Scientist: The target is a bacterial SAM-dependent methyltransferase: MIPFNYLGYFFKHFGSVIYPKEVLDELCIFLEQLKGEESVLDVGAGTGVMSEFAHRCNSNLKYVAVDPAEGMLKYAPNYAQVHVGMAEALPFEDDNFEAVLMGESLHHFNDPDVAMKEVVRVLKKDGKLFIYDFDFGTFRGKAICTMEKLLGEPGHFYEVDALKKMLESHGFKVEISKHKWRYTVSASL

The starting design is a 67-residue minibinder: SFARMMREQPGEALVVLREAMAIARAAVQETRDDSPPDSPEAQAEIDMLRFMMSMVRNMIEYIERNM

How does it sit?

Colleague: Every structure and binding effect here is computed, not measured. The binder's helix 2 lies along target residues T138 to A143. Binder E30, D34 and E45 all form salt bridges with target R140, and E30 also hydrogen-bonds to the backbone of F139 and R140. On helix 3, M48, F51, M52 and M55 cover a hydrophobic target surface that includes Y6, F10, F14 and M147.

Scientist: Would A20W with A27Y make the binder better?

Colleague: Probably not; it looks far worse. In the parent, our best design so far, A20 grazes target T146 and L150, while A27 rests against F139 and R140. The variant has no reliable placement, which suggests that helix 2 lacks room for one or both rings.

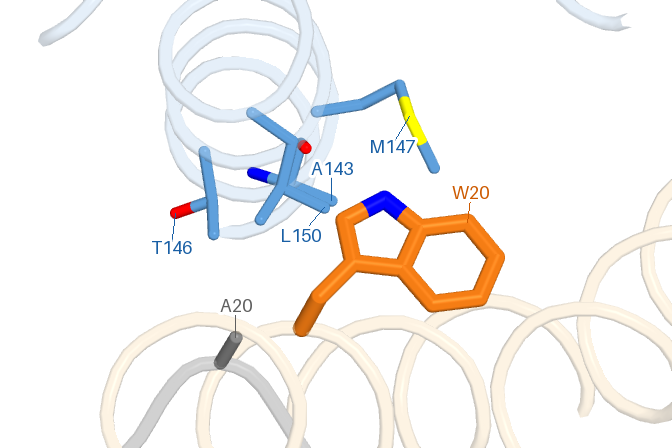
A20W beside target A143, T146, M147 and L150, with the old side chain gray, the new one orange and target residues blue. The close-ups each come from a single predicted structure, whose polar contacts are dashed; the text counts only contacts that most of the models share.

Scientist: What would you expect M48V with M55E to do to binding?

Colleague: Probably weaken it. M48 reaches target F10, F14, V17 and I144, whereas the shorter valine keeps only F14. Position 55 trades target I2 and Y6 for L7, bringing a charge to a greasy surface. Either mutation could be responsible.

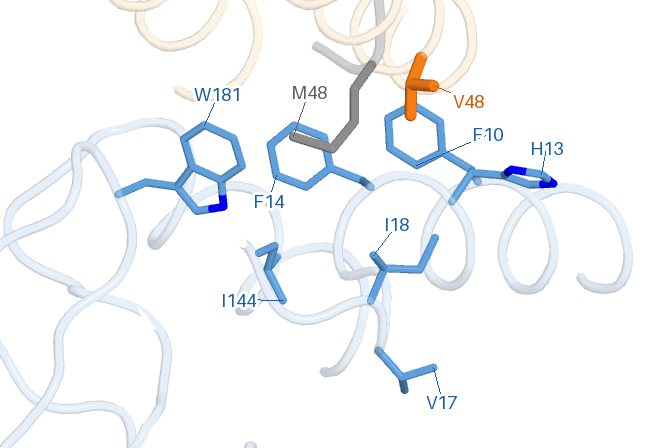
M48V among target F10, H13, F14, V17, I18, I144 and W181.

Scientist: Does E30D make this a weaker binder?

Colleague: Yes, it is predicted to be far weaker, with no trustworthy pose. Aspartate keeps the charge but is one carbon shorter, so it probably cannot reach both the target backbone and the R140 side chain as glutamate does.

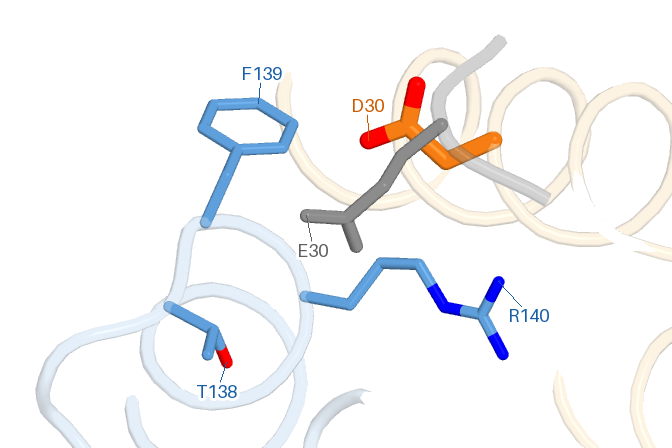
E30D beside target T138, F139 and R140.

Scientist: Is I23A with M48S an improvement or a regression?

Colleague: A large predicted regression, and the binder's position becomes uncertain. In the parent, I23 leans on target K142 and A143, and M48 fills the patch around F10 and F14. Shrinking both presumably removes hydrophobic contact from two helices at once.

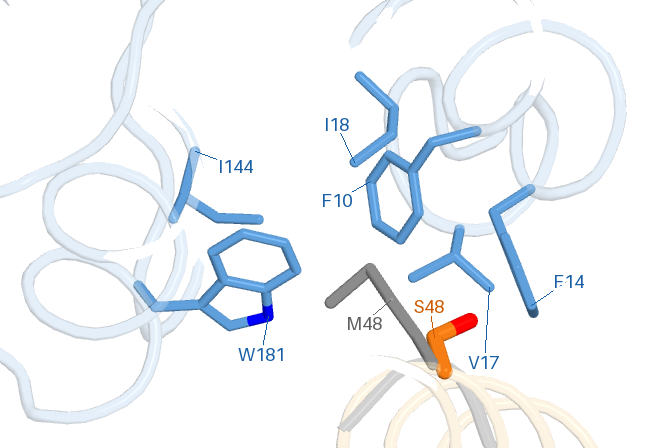
M48S overlaid on the parent's pose, with target F10, F14, V17, I18, I144 and W181.

Scientist: Would A27L alone improve the binder?

Colleague: Probably not; it looks much worse, and no convincing complex emerges. Alanine's methyl group sits directly against target F139 and R140. Leucine is also hydrophobic, so size is the likely problem: it may hold the helix away from the target.

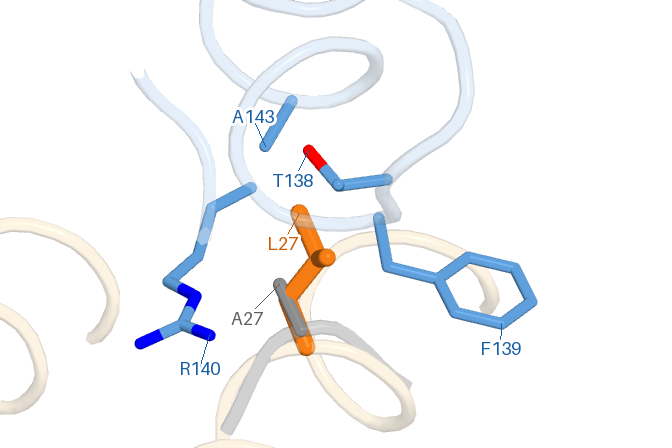
A27L overlaid on the parent's pose, with target T138, F139, R140 and A143.

Scientist: What should F2L with M48N do to binding strength?

Colleague: Probably weaken it greatly. The parent's F2 touches target L150, and M48 lies among nonpolar side chains that would offer asparagine's amide few partners. That mismatch is plausible, but there is no dependable pose, and the two mutations cannot be separated.

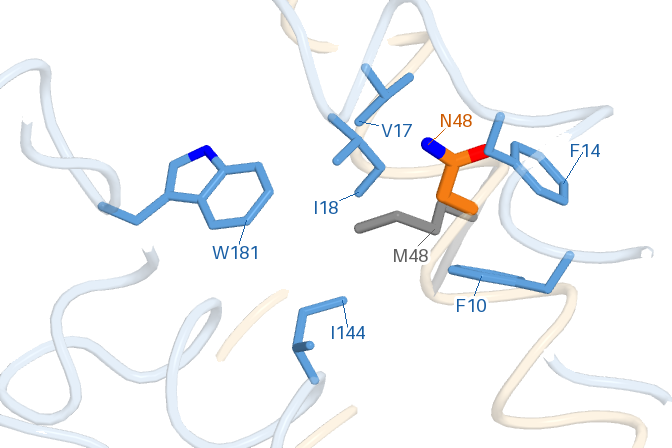
M48N overlaid on the parent's pose, with target F10, F14, V17, I18, I144 and W181.

Scientist: Does E30K weaken the binder?

Colleague: Yes, severely, in the prediction, which finds no clear way to dock it. Lysine puts a positive charge where glutamate pairs with target R140, and it cannot accept hydrogen bonds from the backbone. Both interactions are probably lost.

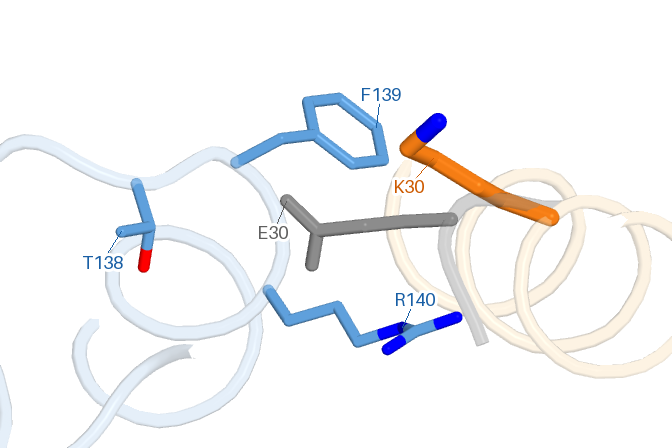
E30K beside target T138, F139 and R140.

Scientist: Is S35Y with M48F a gain or a loss against the parent?

Colleague: A predicted gain, so this design becomes the parent. In the binder's loop, S35 only brushes target K180, while tyrosine packs against it, plausibly laying its ring along the lysine's carbon chain. F48 keeps target F10, F14, V17 and I144 and adds M147, although binder T31 loses its hold on R140. This design alone cannot tell us which mutation helps.

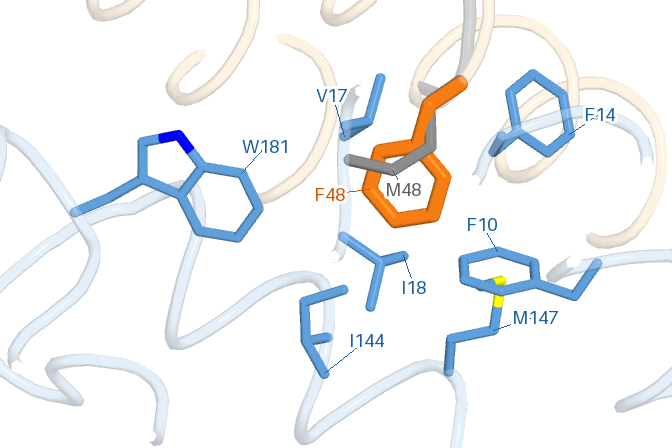
M48F among target F10, F14, V17, I18, I144, M147 and W181.

Scientist: Would E30Y make this new parent better?

Colleague: Probably not; it looks far worse and has no settled pose. Glutamate fits against target T138, F139 and R140. A bulky, neutral ring cannot replace its salt bridge and is unlikely to reproduce its backbone hydrogen bonds.

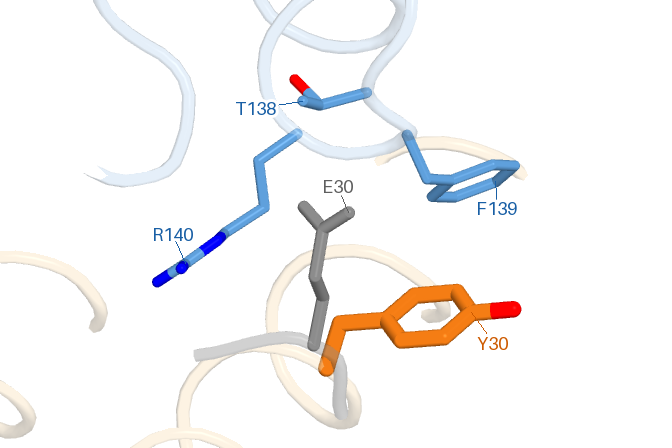
E30Y beside target T138, F139 and R140.

Scientist: What do you expect from A27W?

Colleague: Probably much weaker binding. Tryptophan keeps target R140 and reaches A143, I144 and W181, but gives up alanine's contact with F139. Meanwhile, binder E30 loses T138 and its hydrogen bond to the F139 backbone. The extra packing seems to come at the cost of disturbing that anchor.

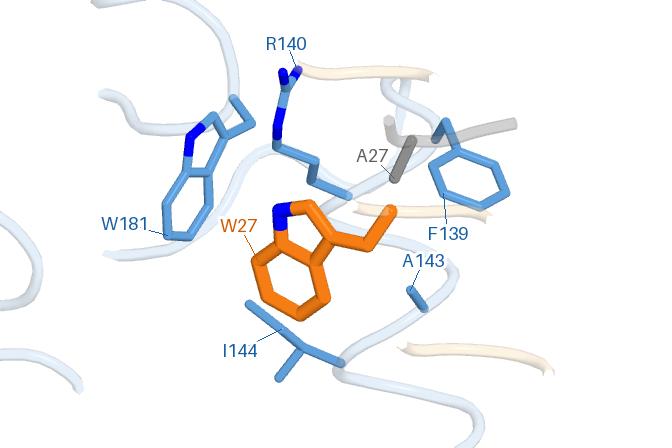
A27W among target F139, R140, A143, I144 and W181.

Scientist: Does I23L with M52D give a weaker binder?

Colleague: Yes, far weaker as modelled, and the binder shifts. M52 lies against target A143, T146 and M147. Aspartate there finds a salt bridge with target K12, but sits against nonpolar M147 and L151 and near the like charge of E148. Position 23 swaps target K142 for F139, and binder E30 again loses its bond to the F139 backbone. The misplaced charge is a likely cause, though I23L may contribute.

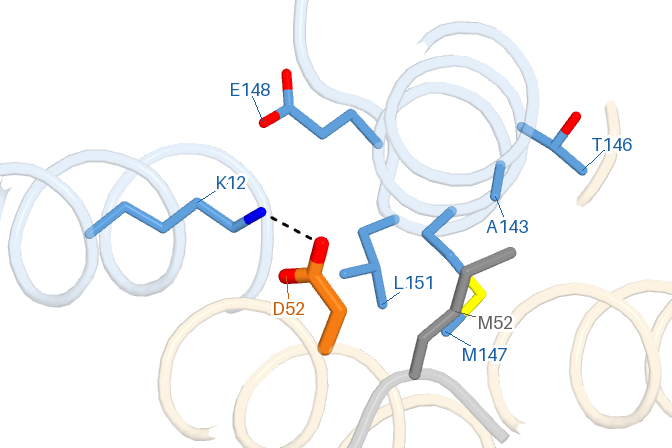
M52D among target K12, A143, T146, M147, E148 and L151.

Scientist: Is A3F with F51M an improvement or a regression?

Colleague: Neither; it is predicted to be on par, so the parent stays. A3 scarcely meets target M1, and phenylalanine there finds no lasting contact. Position 51 goes from target Y6 and F14 to F10 and F14, so another hydrophobic side chain appears to serve. Binder E45 loses its salt bridge to R182, and F48 its contact with V17, without evident net cost.

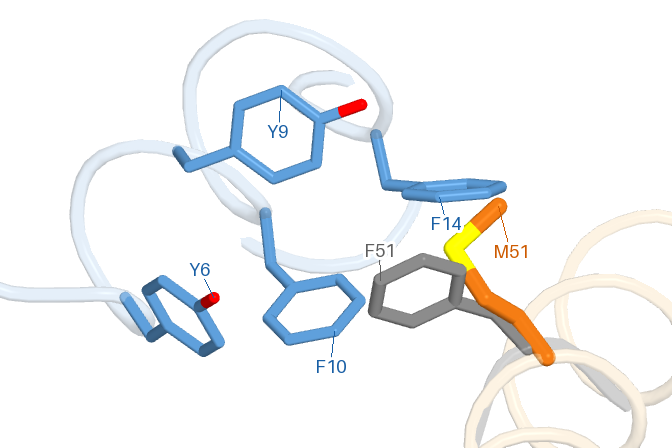
F51M beside target Y6, Y9, F10 and F14.

Scientist: Would F48M make the binder better?

Colleague: Probably, yes, and this design becomes the parent. The restored methionine keeps target F10, F14, V17 and I144, and touches W181 in place of M147. Its flexible chain may fit the patch better than a rigid ring. Only S35Y now differs from the start, so the earlier gain traces to the tyrosine.

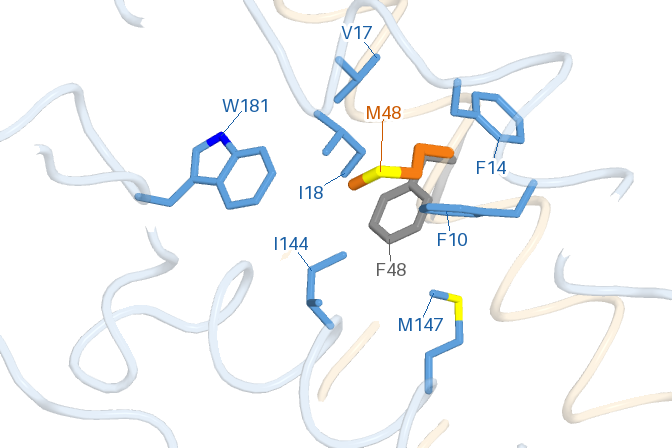
F48M among target F10, F14, V17, I18, I144, M147 and W181.

Scientist: What would A27Q with E30D do to binding?

Colleague: Probably weaken it sharply, with no credible placement left. Both original residues meet target F139 and R140. Glutamine presumably crowds that spot while aspartate falls short of it. E30D is already very damaging alone, so glutamine's share is unclear.

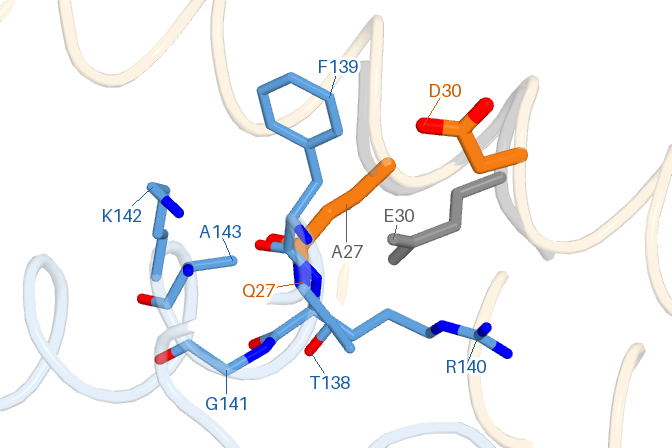
A27Q and E30D overlaid on the parent's pose, with target T138, F139, R140, G141, K142 and A143.

Scientist: Does D47W make it a weaker binder?

Colleague: Yes, it is expected to be much weaker. D47 only skims target F14, while tryptophan packs against F10 and F14, but the whole binder moves. Despite some new contacts, binder L17, I23 and A27 lose target L150, K142 and R140, respectively. Accommodating the ring on helix 3 seems to unseat helix 2.

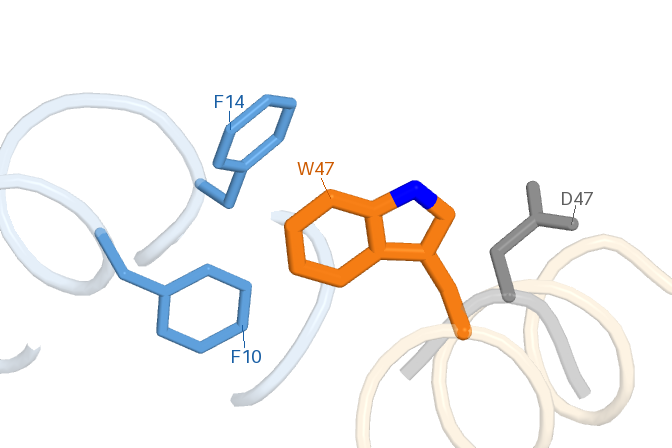
D47W beside target F10 and F14.

Scientist: Is M55I a step forward or back?

Colleague: Neither; the predictions put it level with the parent, and it is not kept. In this parent, M55 touches target Y6, M147, L150 and L151, while isoleucine retains only M147. Binder M52 moves from target A143 and T146 to F10 and I144. The contacts do not clearly explain why the loss is tolerated.

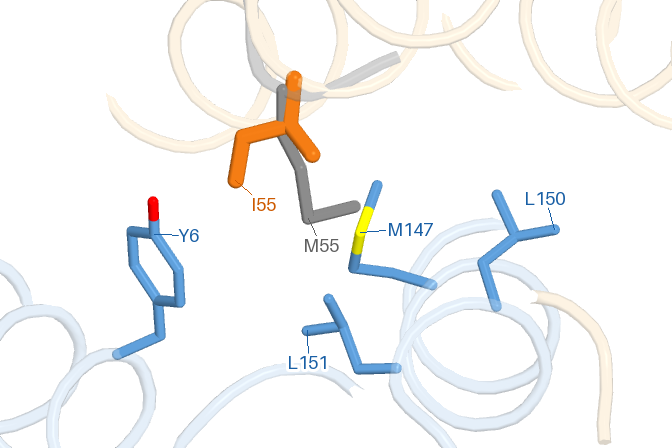
M55I beside target Y6, M147, L150 and L151.

Scientist: Which design is best overall?

Colleague: The starting design with S35Y alone: SFARMMREQPGEALVVLREAMAIARAAVQETRDDYPPDSPEAQAEIDMLRFMMSMVRNMIEYIERNM

It is predicted to bind far better than the start, and its interface is modelled with confidence. Y35 joins binder D34 against target K180. Along helix 3, N58 hydrogen-bonds to target Y6, and M59 touches target I2 and L150.

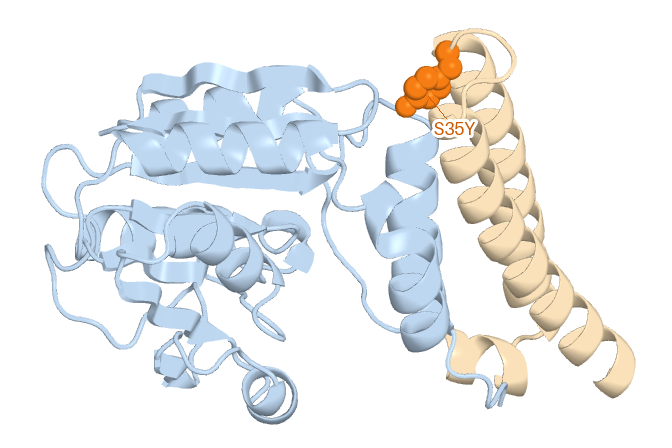
The final complex, with the target pale blue, the binder pale orange and the S35Y side chain as orange spheres.

Scientist: So what does this target want from a binder?

Colleague: The predictions favor a close polar fit around target F139 and R140. That means glutamate at binder position 30, where both length and charge appear to matter, supported by D34 and E45. It also means a small alanine at 27, with tyrosine at 35 to pack against target K180.

On the hydrophobic surface, they favor methionine at 48 over phenylalanine, and keeping I23 and M52, though those two are only changed alongside other mutations. Positions 51 and 55 look more forgiving, accepting methionine and isoleucine. They argue against replacing E30, adding bulk at 27 or tryptophan at 47, and, less certainly, short or polar residues at 48 and negative charges at 52 or 55. Extra contacts seem to be worth little when they pull helix 2 out of place.